Q: The target is the PKD domain of beta-L-arabinobiosidase from Bifidobacterium longum subsp. longum.

Target sequence: TPQVDAYVSSSTSSGAKLVGTVKDDGLPAEGDVTTTWSQVSGPEGGTAKFVDASAASTTVTFNKEGDYVLKLTASDGEKEGSKEITVHGIPSDGTVN

Starting antibody Fv: VH: QVQLQESGPGLVKPSETLSLTCTVSGFSIHNNFWHWVRQAPGKGLEWLGVIQSYGNTEYNTPFTSRLTISVDTSKNQFSLKLSSVTAADTAVYYCARGDHYIPSHWGQGTLVTVSS VL: EIVLTQSPDFQSVTPKEKVTITCRASQSVYRRLHWYQQKPDQSPKLLIKHASRLESGIPSRFSGSGSGTDFTLTINSLEAEDAATYYCQQDRKLPLTFGQGTKLEIK

Here is the predicted structure of the unmutated complex.
């Protein structure tokens, strides 16, 4: 079963940096394991936008201020592991493409 | 148990916006991955994008400027808008529930023709 | 973008024969390779996940193998109902991609 850990390494109005790590019995490898970030909860109307939801580490931005619960899920194709973290989202201050 | 049904106009004029809705029954749209995939007549499958229930999206690269996928959890529906269509966008459009990034349960598809 | 190339594009086959379809990825997808069947005028149907894991309700004559870049779908005693187009799909990296398809027809 993949063992997942995650934390926020920085958080600004430009976004939060999410850092995820995955350990699996099938070492070595991030490459053997697929990861996905998802949003479990947030303020009403709040959406987290991941720069790359499939990467274990990525930047996330928010459209509304509030507490978001985000989840990193890892799968080795047979079993899944996950970790939820709470991030206080601060809306980005400008338009982003 | 899970059923998905695409709906929307079957004919769209060039340069206009193609708009489709997928209605999900037998399963809650919340906390799931919802995909759009299309298939031009006689051609293969092309992934368009995915949405999670809080509005989190990822789009296939050629469509990032024209494609919007949205979700309405109160109606258990998700939708696709593809702007500035041409004849090349003529295809059967499928919605699907994903085991994350593996589309596993598919709607029956709806043909959209782009023609003057 | 990871390109999946299937072989052959088309195959005319006889019932009861063993049929092998291949899928080659442009870079390693490890075991993140999945197989679908699409019968005429129908939606794709997931057959196999993660290279070799047969989905519930799929006949045991279907099997999959491979890892990395080279994958095989095998039908171990073809039935007439297996006439369809088969696609491979990877989810190792976004965007998700499908192979171009392999069409099987019954002789």
């Amino acid at each position: 079963t993949p063992q997942v850990d995650a934390y926020v390494s920085s958080s600004t109005s430009s976004g939060a940096k999410l850092v995820g790590t995955v350990k699996d019995d099938g070492l070595p490898a991030e490459g053997d394991v697929t990861t996905t970030w998802s949003q479990v909860s947030g303020p009403e109307g709040g959406t987290a936008k991941f720069v790359d939801a499939s990467a274990a580490s990525t930047t996330v931005t928010f459209n509304k201020e509030g507490d978001y619960v985000l989840k990193l899920t890892a799968s080795d194709g047979e079993k899944e592991g996950s970790k939820e973290i709470t991030v206080h989202g601060i809306p980005s201050d400008g338009t982003v493409n | 148990q899970v059923q998905l049904q695409e709906s929307g106009p079957g004919l769209v004029k060039p340069s206009e916006t193609l708009s489709l809705t997928c209605t999900v029954s037998g399963f809650s749209i919340h906390n799931n991955f919802w995909h759009w995939v299309r298939q031009a007549p006689g051609k293969g499958l092309e992934w368009l994008g995915v949405i999670q229930s809080y509005g989190n999206t990822e789009y296939n690269t050629p469509f990032t400027s024209r494609l919007t996928i949205s979700v309405d959890t109160s109606k258990n529906q998700f939708s696709l808008k593809l702007s500035s269509v041409t004849a090349a966008d003529t295809a059967v459009y499928y919605c699907a529930r994903g085991d994350h990034y593996i589309p596993s349960h598919w709607g029956q598809g709806t043909l959209v023709t782009v023609s003057s | 973008e990871i390109v999946l190339t299937q072989s052959p594009d088309f195959q005319s086959v006889t019932p009861k024969e063993k049929v092998t379809i291949t899928c080659r990825a442009s870079q390693s997808v490890y075991r993140r390779l999945h197989w679908y069947q699409q019968k005429p005028d129908q939606s794709p149907k997931l057959l196999i996940k993660h290279a070799s894991r047969l989905e519930s309700g799929i006949p045991s004559r279907f099997s999959g193998s491979g890892s990395g870049t080279d994958f095989t779908l095998t039908i171990n005693s073809l039935e007439a109902e297996d006439a369809a187009t088969y696609y491979c799909q990877q989810d190792r990296k976004l965007p998700l991609t499908f192979g171009q398809g392999t069409k099987l027809e019954i002789k």

A: All structures and changes in binding here are predictions, not measurements.

Q: Numbering each chain sequentially, how does heavy-chain Y54H/E58Y/H100D fare?

A: It is far inferior by the score. Originally, Y54 lies against target Q39, V40 and S41, E58 hydrogen-bonds to the target A53 backbone, and H100 touches target T36. The mutant has no reliable pose, so no single mutation can be blamed.

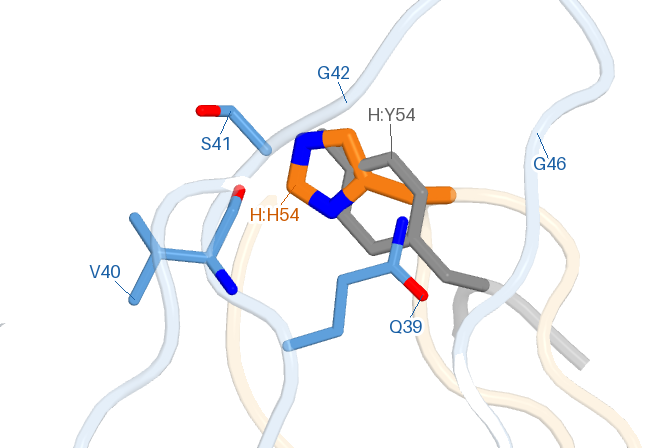
Heavy-chain Y54H near target Q39, V40 and S41, with the old side chain gray, the new orange and the target blue. The close-ups each come from a single predicted structure, whose polar contacts are dashed; some don't hold up in repeat predictions, and the text doesn't count them.

Q: What about heavy-chain H100R alone?

A: By the score, it is slightly inferior. Histidine rests on target T36, but the longer, charged arginine cannot be placed with confidence, leaving the cause unclear.

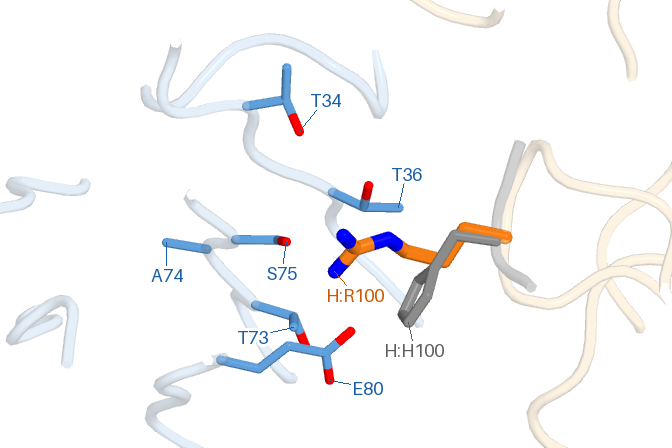
Heavy-chain H100R near target T36, T73 and E80.

Q: And heavy-chain H100R with light-chain K93R?

A: The score is about level, so the starting design remains the incumbent. R100 trades target T36 for a salt bridge to target E80 and a hydrogen bond to target T73. Nearby positive target K71 and lost hydrogen bonds from heavy-chain N56 may offset those gains. Neither residue at light-chain 93 makes steady contact.

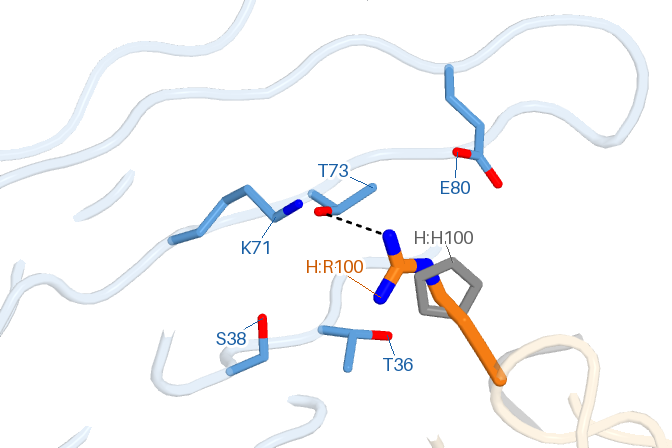
Heavy-chain H100R near target K71, T73 and E80.

Q: What does heavy-chain H30M/Q52D do?

A: This mutant is far inferior by the score, and its pose is uncertain. H30 has no steady partner, whereas Q52 hydrogen-bonds to the target W37 backbone and touches target S38. A shorter, negative aspartate may suit that spot poorly, though its effect is not isolated.

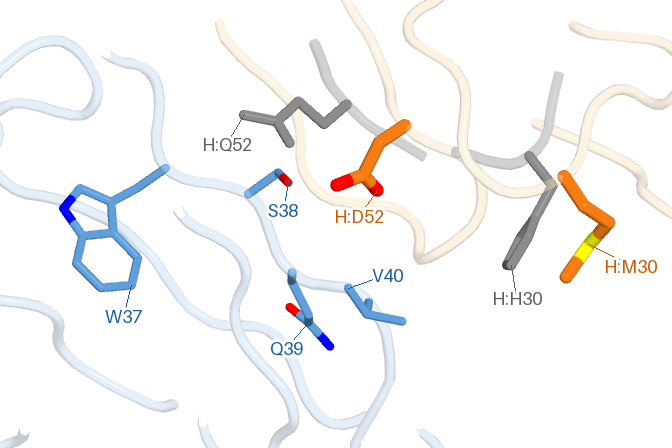
Heavy-chain H30M/Q52D with target W37, S38 and Q39.

Q: How about heavy-chain F33Y/E58R with light-chain R92H?

A: The combination is far inferior by the score. In the incumbent, these residues meet target T36, A53 and, faintly, G31, respectively. Without a dependable model of the mutant, the contacts cannot explain the drop.

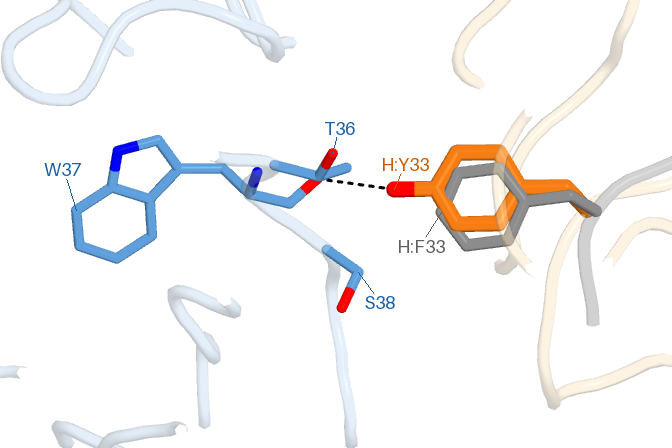
Heavy-chain F33Y near target T36, W37 and S38.

Q: And heavy-chain E58R/Y101R/S104D?

A: By the score it is far inferior, with no trustworthy pose. Arginines replace both E58, bonded to target A53, and the Y101 ring on target T36, while S104 has no lasting contact. Positive charge may fit these neutral partners badly, but any of the mutations could be responsible.

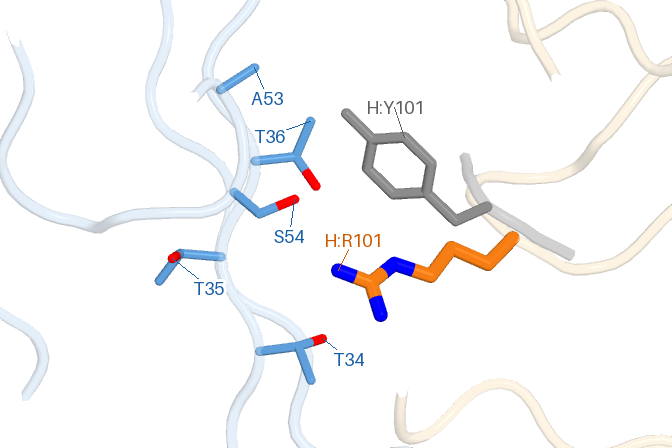
Heavy-chain Y101R near target T36, A53 and S54.

Q: What happens with heavy-chain E58Q?

A: It is slightly superior by the score and becomes the incumbent. The hydrogen bond to target A53 gives way to glancing contact with target F50 and A53. Elsewhere, light-chain R53 gains contact with target E78, and light-chain R32 loses its bond to the target D32 backbone. Removing a negative charge near target D52 may be what helps.

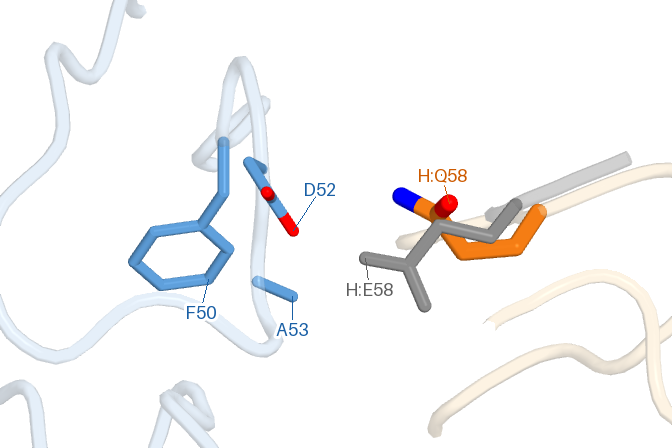
Heavy-chain E58Q near target F50, D52 and A53.

Q: How does heavy-chain N31L/Q52M with light-chain R32L compare?

A: It comes out far inferior by the score. N31 has no steady contact, but Q52 sits against target S38 and R32 hydrogen-bonds to target T34. Hydrophobic replacements plausibly suit these hydroxyl-bearing partners less well, although the new pose is unresolved.

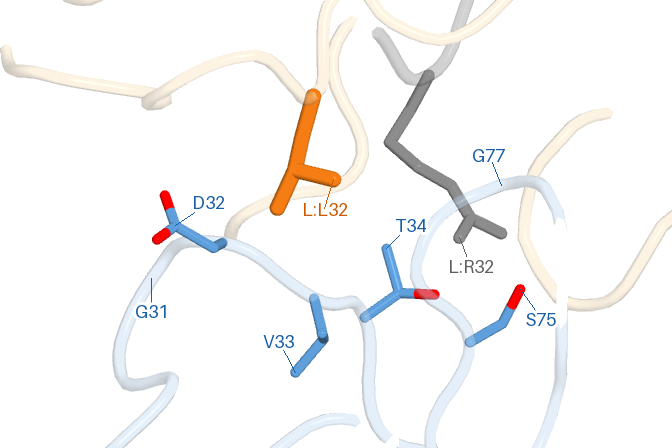
Light-chain R32L near target D32, V33 and T34.

Q: What about light-chain Y30E?

A: This single mutation is far inferior by the score. The tyrosine ring covers target G31 and D32. No reliable pose emerges for glutamate, which presumably sacrifices that flat surface while bringing negative charge to an acidic loop.

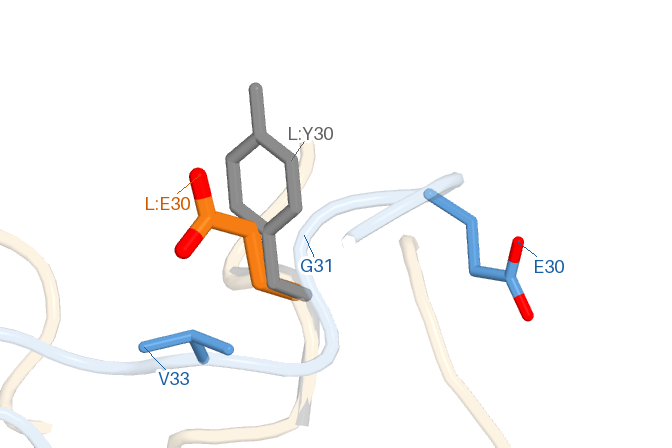
Light-chain Y30E near target E30, G31 and V33, with the old binder laid onto the new pose.

Q: And heavy-chain H100R/Y101W/I102L?

A: Far superior by the score, this mutant becomes the incumbent. R100 keeps contact with target T36 and adds a salt bridge to target E80. Where Y101 meets only target T36, W101 also reaches target A53 and S54 and hydrogen-bonds to target T36 and the T35 backbone. Position 102 makes no steady contact either way. The broader indole ring is a plausible contributor, but its share is not isolated.

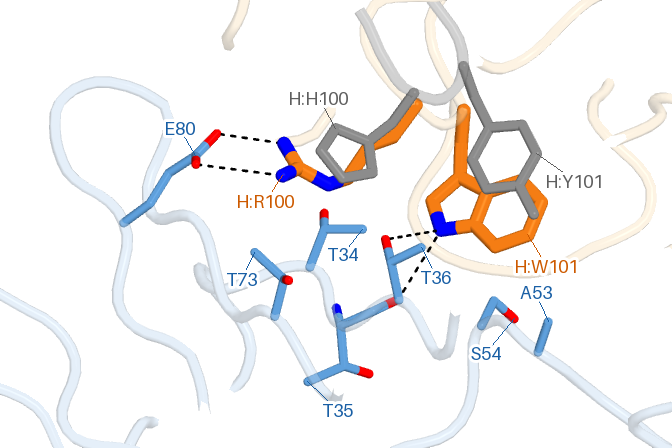
Heavy-chain H100R/Y101W near target T35, T36, A53, S54 and E80.

Q: What does light-chain R32N/R53K do?

A: It is slightly superior by the score, and both mutations carry forward. N32 gives up the hydrogen bond to target T34 and only brushes target G31 through T34. K53 loses the salt bridge to target E78, just grazing it and G77. These thinner contacts do not explain the gain.

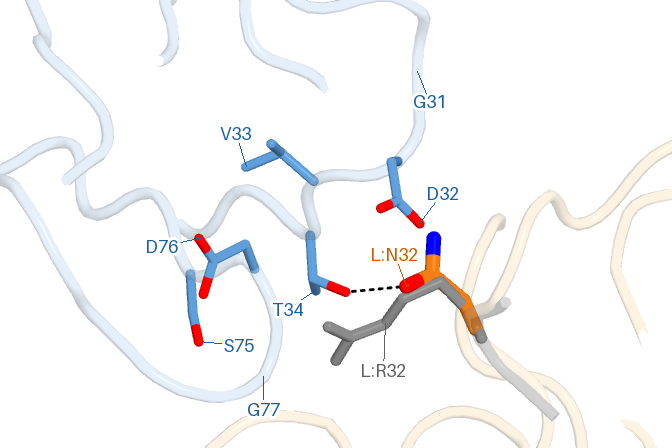
Light-chain R32N near target G31, D32, V33 and T34.

Q: How about heavy-chain R100H with light-chain N32R/K53R?

A: These reversions are inferior by the score. R32 bonds to the backbone of target G31 and V33, and R53 regains its salt bridge to target E78. However, H100 offers target E80 a hydrogen bond in place of a salt bridge, and heavy-chain Q58 loses the bond it makes to target A53 in the incumbent. Those losses may outweigh the gains.

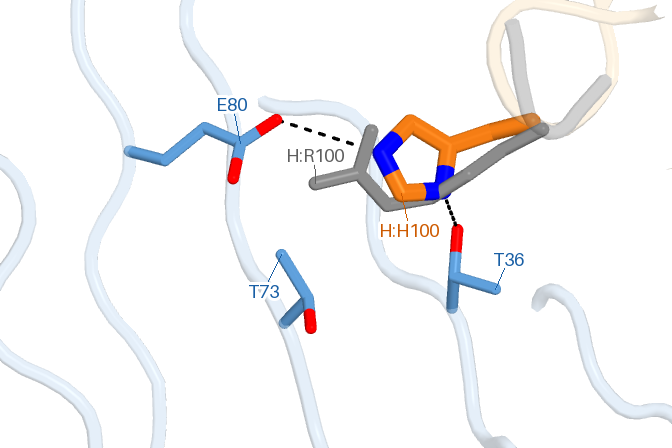
Heavy-chain R100H near target T36, T73 and E80.

Q: And light-chain N32R/K53R/K93R?

A: It roughly ties by the score, so the incumbent stays. R32 bonds to the backbone of target E30 and V33, R53 pairs with target E78, and R93 skims target S54, where their predecessors make little or no contact. Since the two light-chain reversions are tolerated here, heavy-chain R100H probably accounts for much of the previous decline.

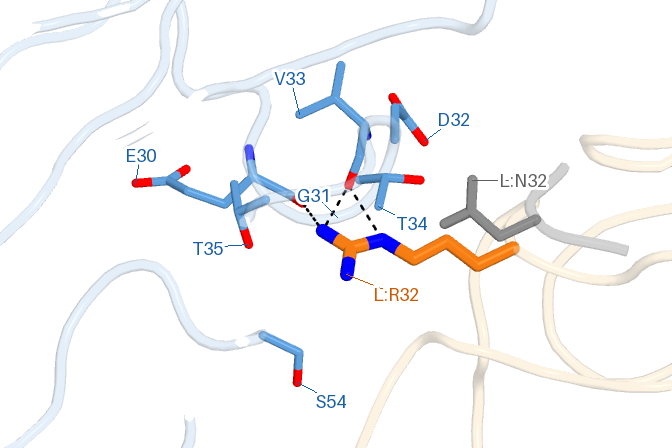
Light-chain N32R near target E30, V33 and T34.

Q: What comes of heavy-chain R100Y/S104D with light-chain R92K?

A: The result is far inferior by the score. Y100 lies against target T36 and T73 but forfeits the salt bridge to target E80. K92 keeps arginine's bond to the target V33 backbone and loses target G31. Both losses may matter, and D104 could act indirectly despite lacking steady contact.

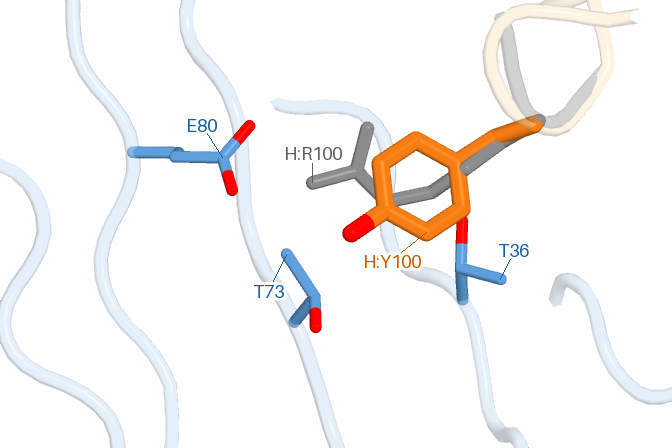
Heavy-chain R100Y near target T36, T73 and E80.

Q: How does heavy-chain Q58I with light-chain N32H/H50Y fare?

A: By the score, it is far inferior. I58 still touches target A53 but cannot reproduce glutamine's hydrogen bonds to the backbone of target F50 and A53. H32 adds bonds to target D32 and T34, and Y50, like the histidine it replaces, rests on target G77. Losing the glutamine bonds is one plausible cause, though the bulkier light-chain residues may contribute.

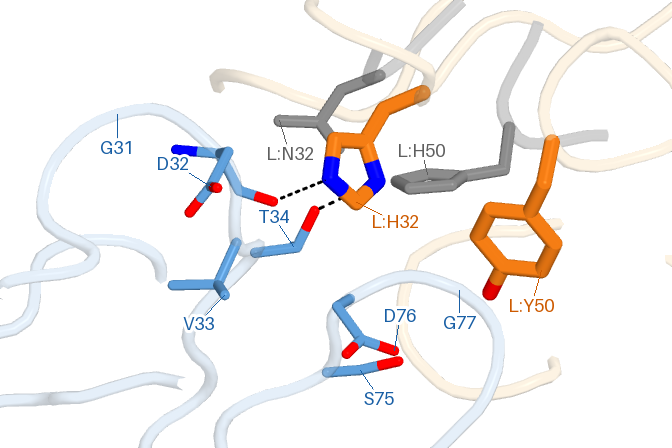
Light-chain N32H/H50Y near target D32, T34, D76 and G77.

Q: Which design is best overall?

A: The one carrying heavy-chain E58Q/H100R/Y101W/I102L and light-chain R32N/R53K. It is far superior to the start by the score, and its interface is confidently predicted.

Its sequence: VH: QVQLQESGPGLVKPSETLSLTCTVSGFSIHNNFWHWVRQAPGKGLEWLGVIQSYGNTQYNTPFTSRLTISVDTSKNQFSLKLSSVTAADTAVYYCARGDRWLPSHWGQGTLVTVSS VL: EIVLTQSPDFQSVTPKEKVTITCRASQSVYRNLHWYQQKPDQSPKLLIKHASKLESGIPSRFSGSGSGTDFTLTINSLEAEDAATYYCQQDRKLPLTFGQGTKLEIK

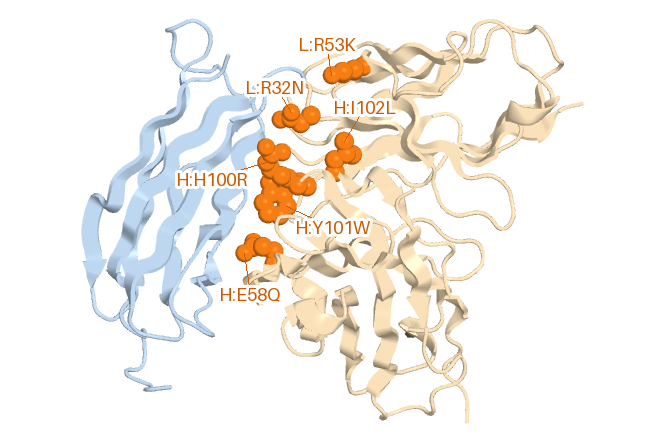
The final complex, with the target pale blue, the binder pale orange and side chains that differ from the start as orange spheres.

Q: What does this target want from a binder?

A: The predictions favor aromatic rings over its small residues and hydrogen bonds to its exposed backbone. Heavy-chain F33 and W101 cover target T36, heavy-chain Y54 lies along target Q39 to S41, and light-chain Y30 rests on the loop at target G31. Neutral amides at heavy-chain Q52, N56 and Q58 bond to the backbone, as does light-chain R92. Heavy-chain R100 pairs with target E80 and appears useful alongside W101 and L102, though not alone.

They disfavor glutamate at light-chain 30. Replacing heavy-chain Q52, or putting tyrosine, arginine or isoleucine at heavy-chain 58, also looks risky, although that evidence comes only from combined mutations. At light-chain 32 and 53, glancing contact from asparagine and lysine suffices, and the extra bonds from arginines bring no predicted gain in binding.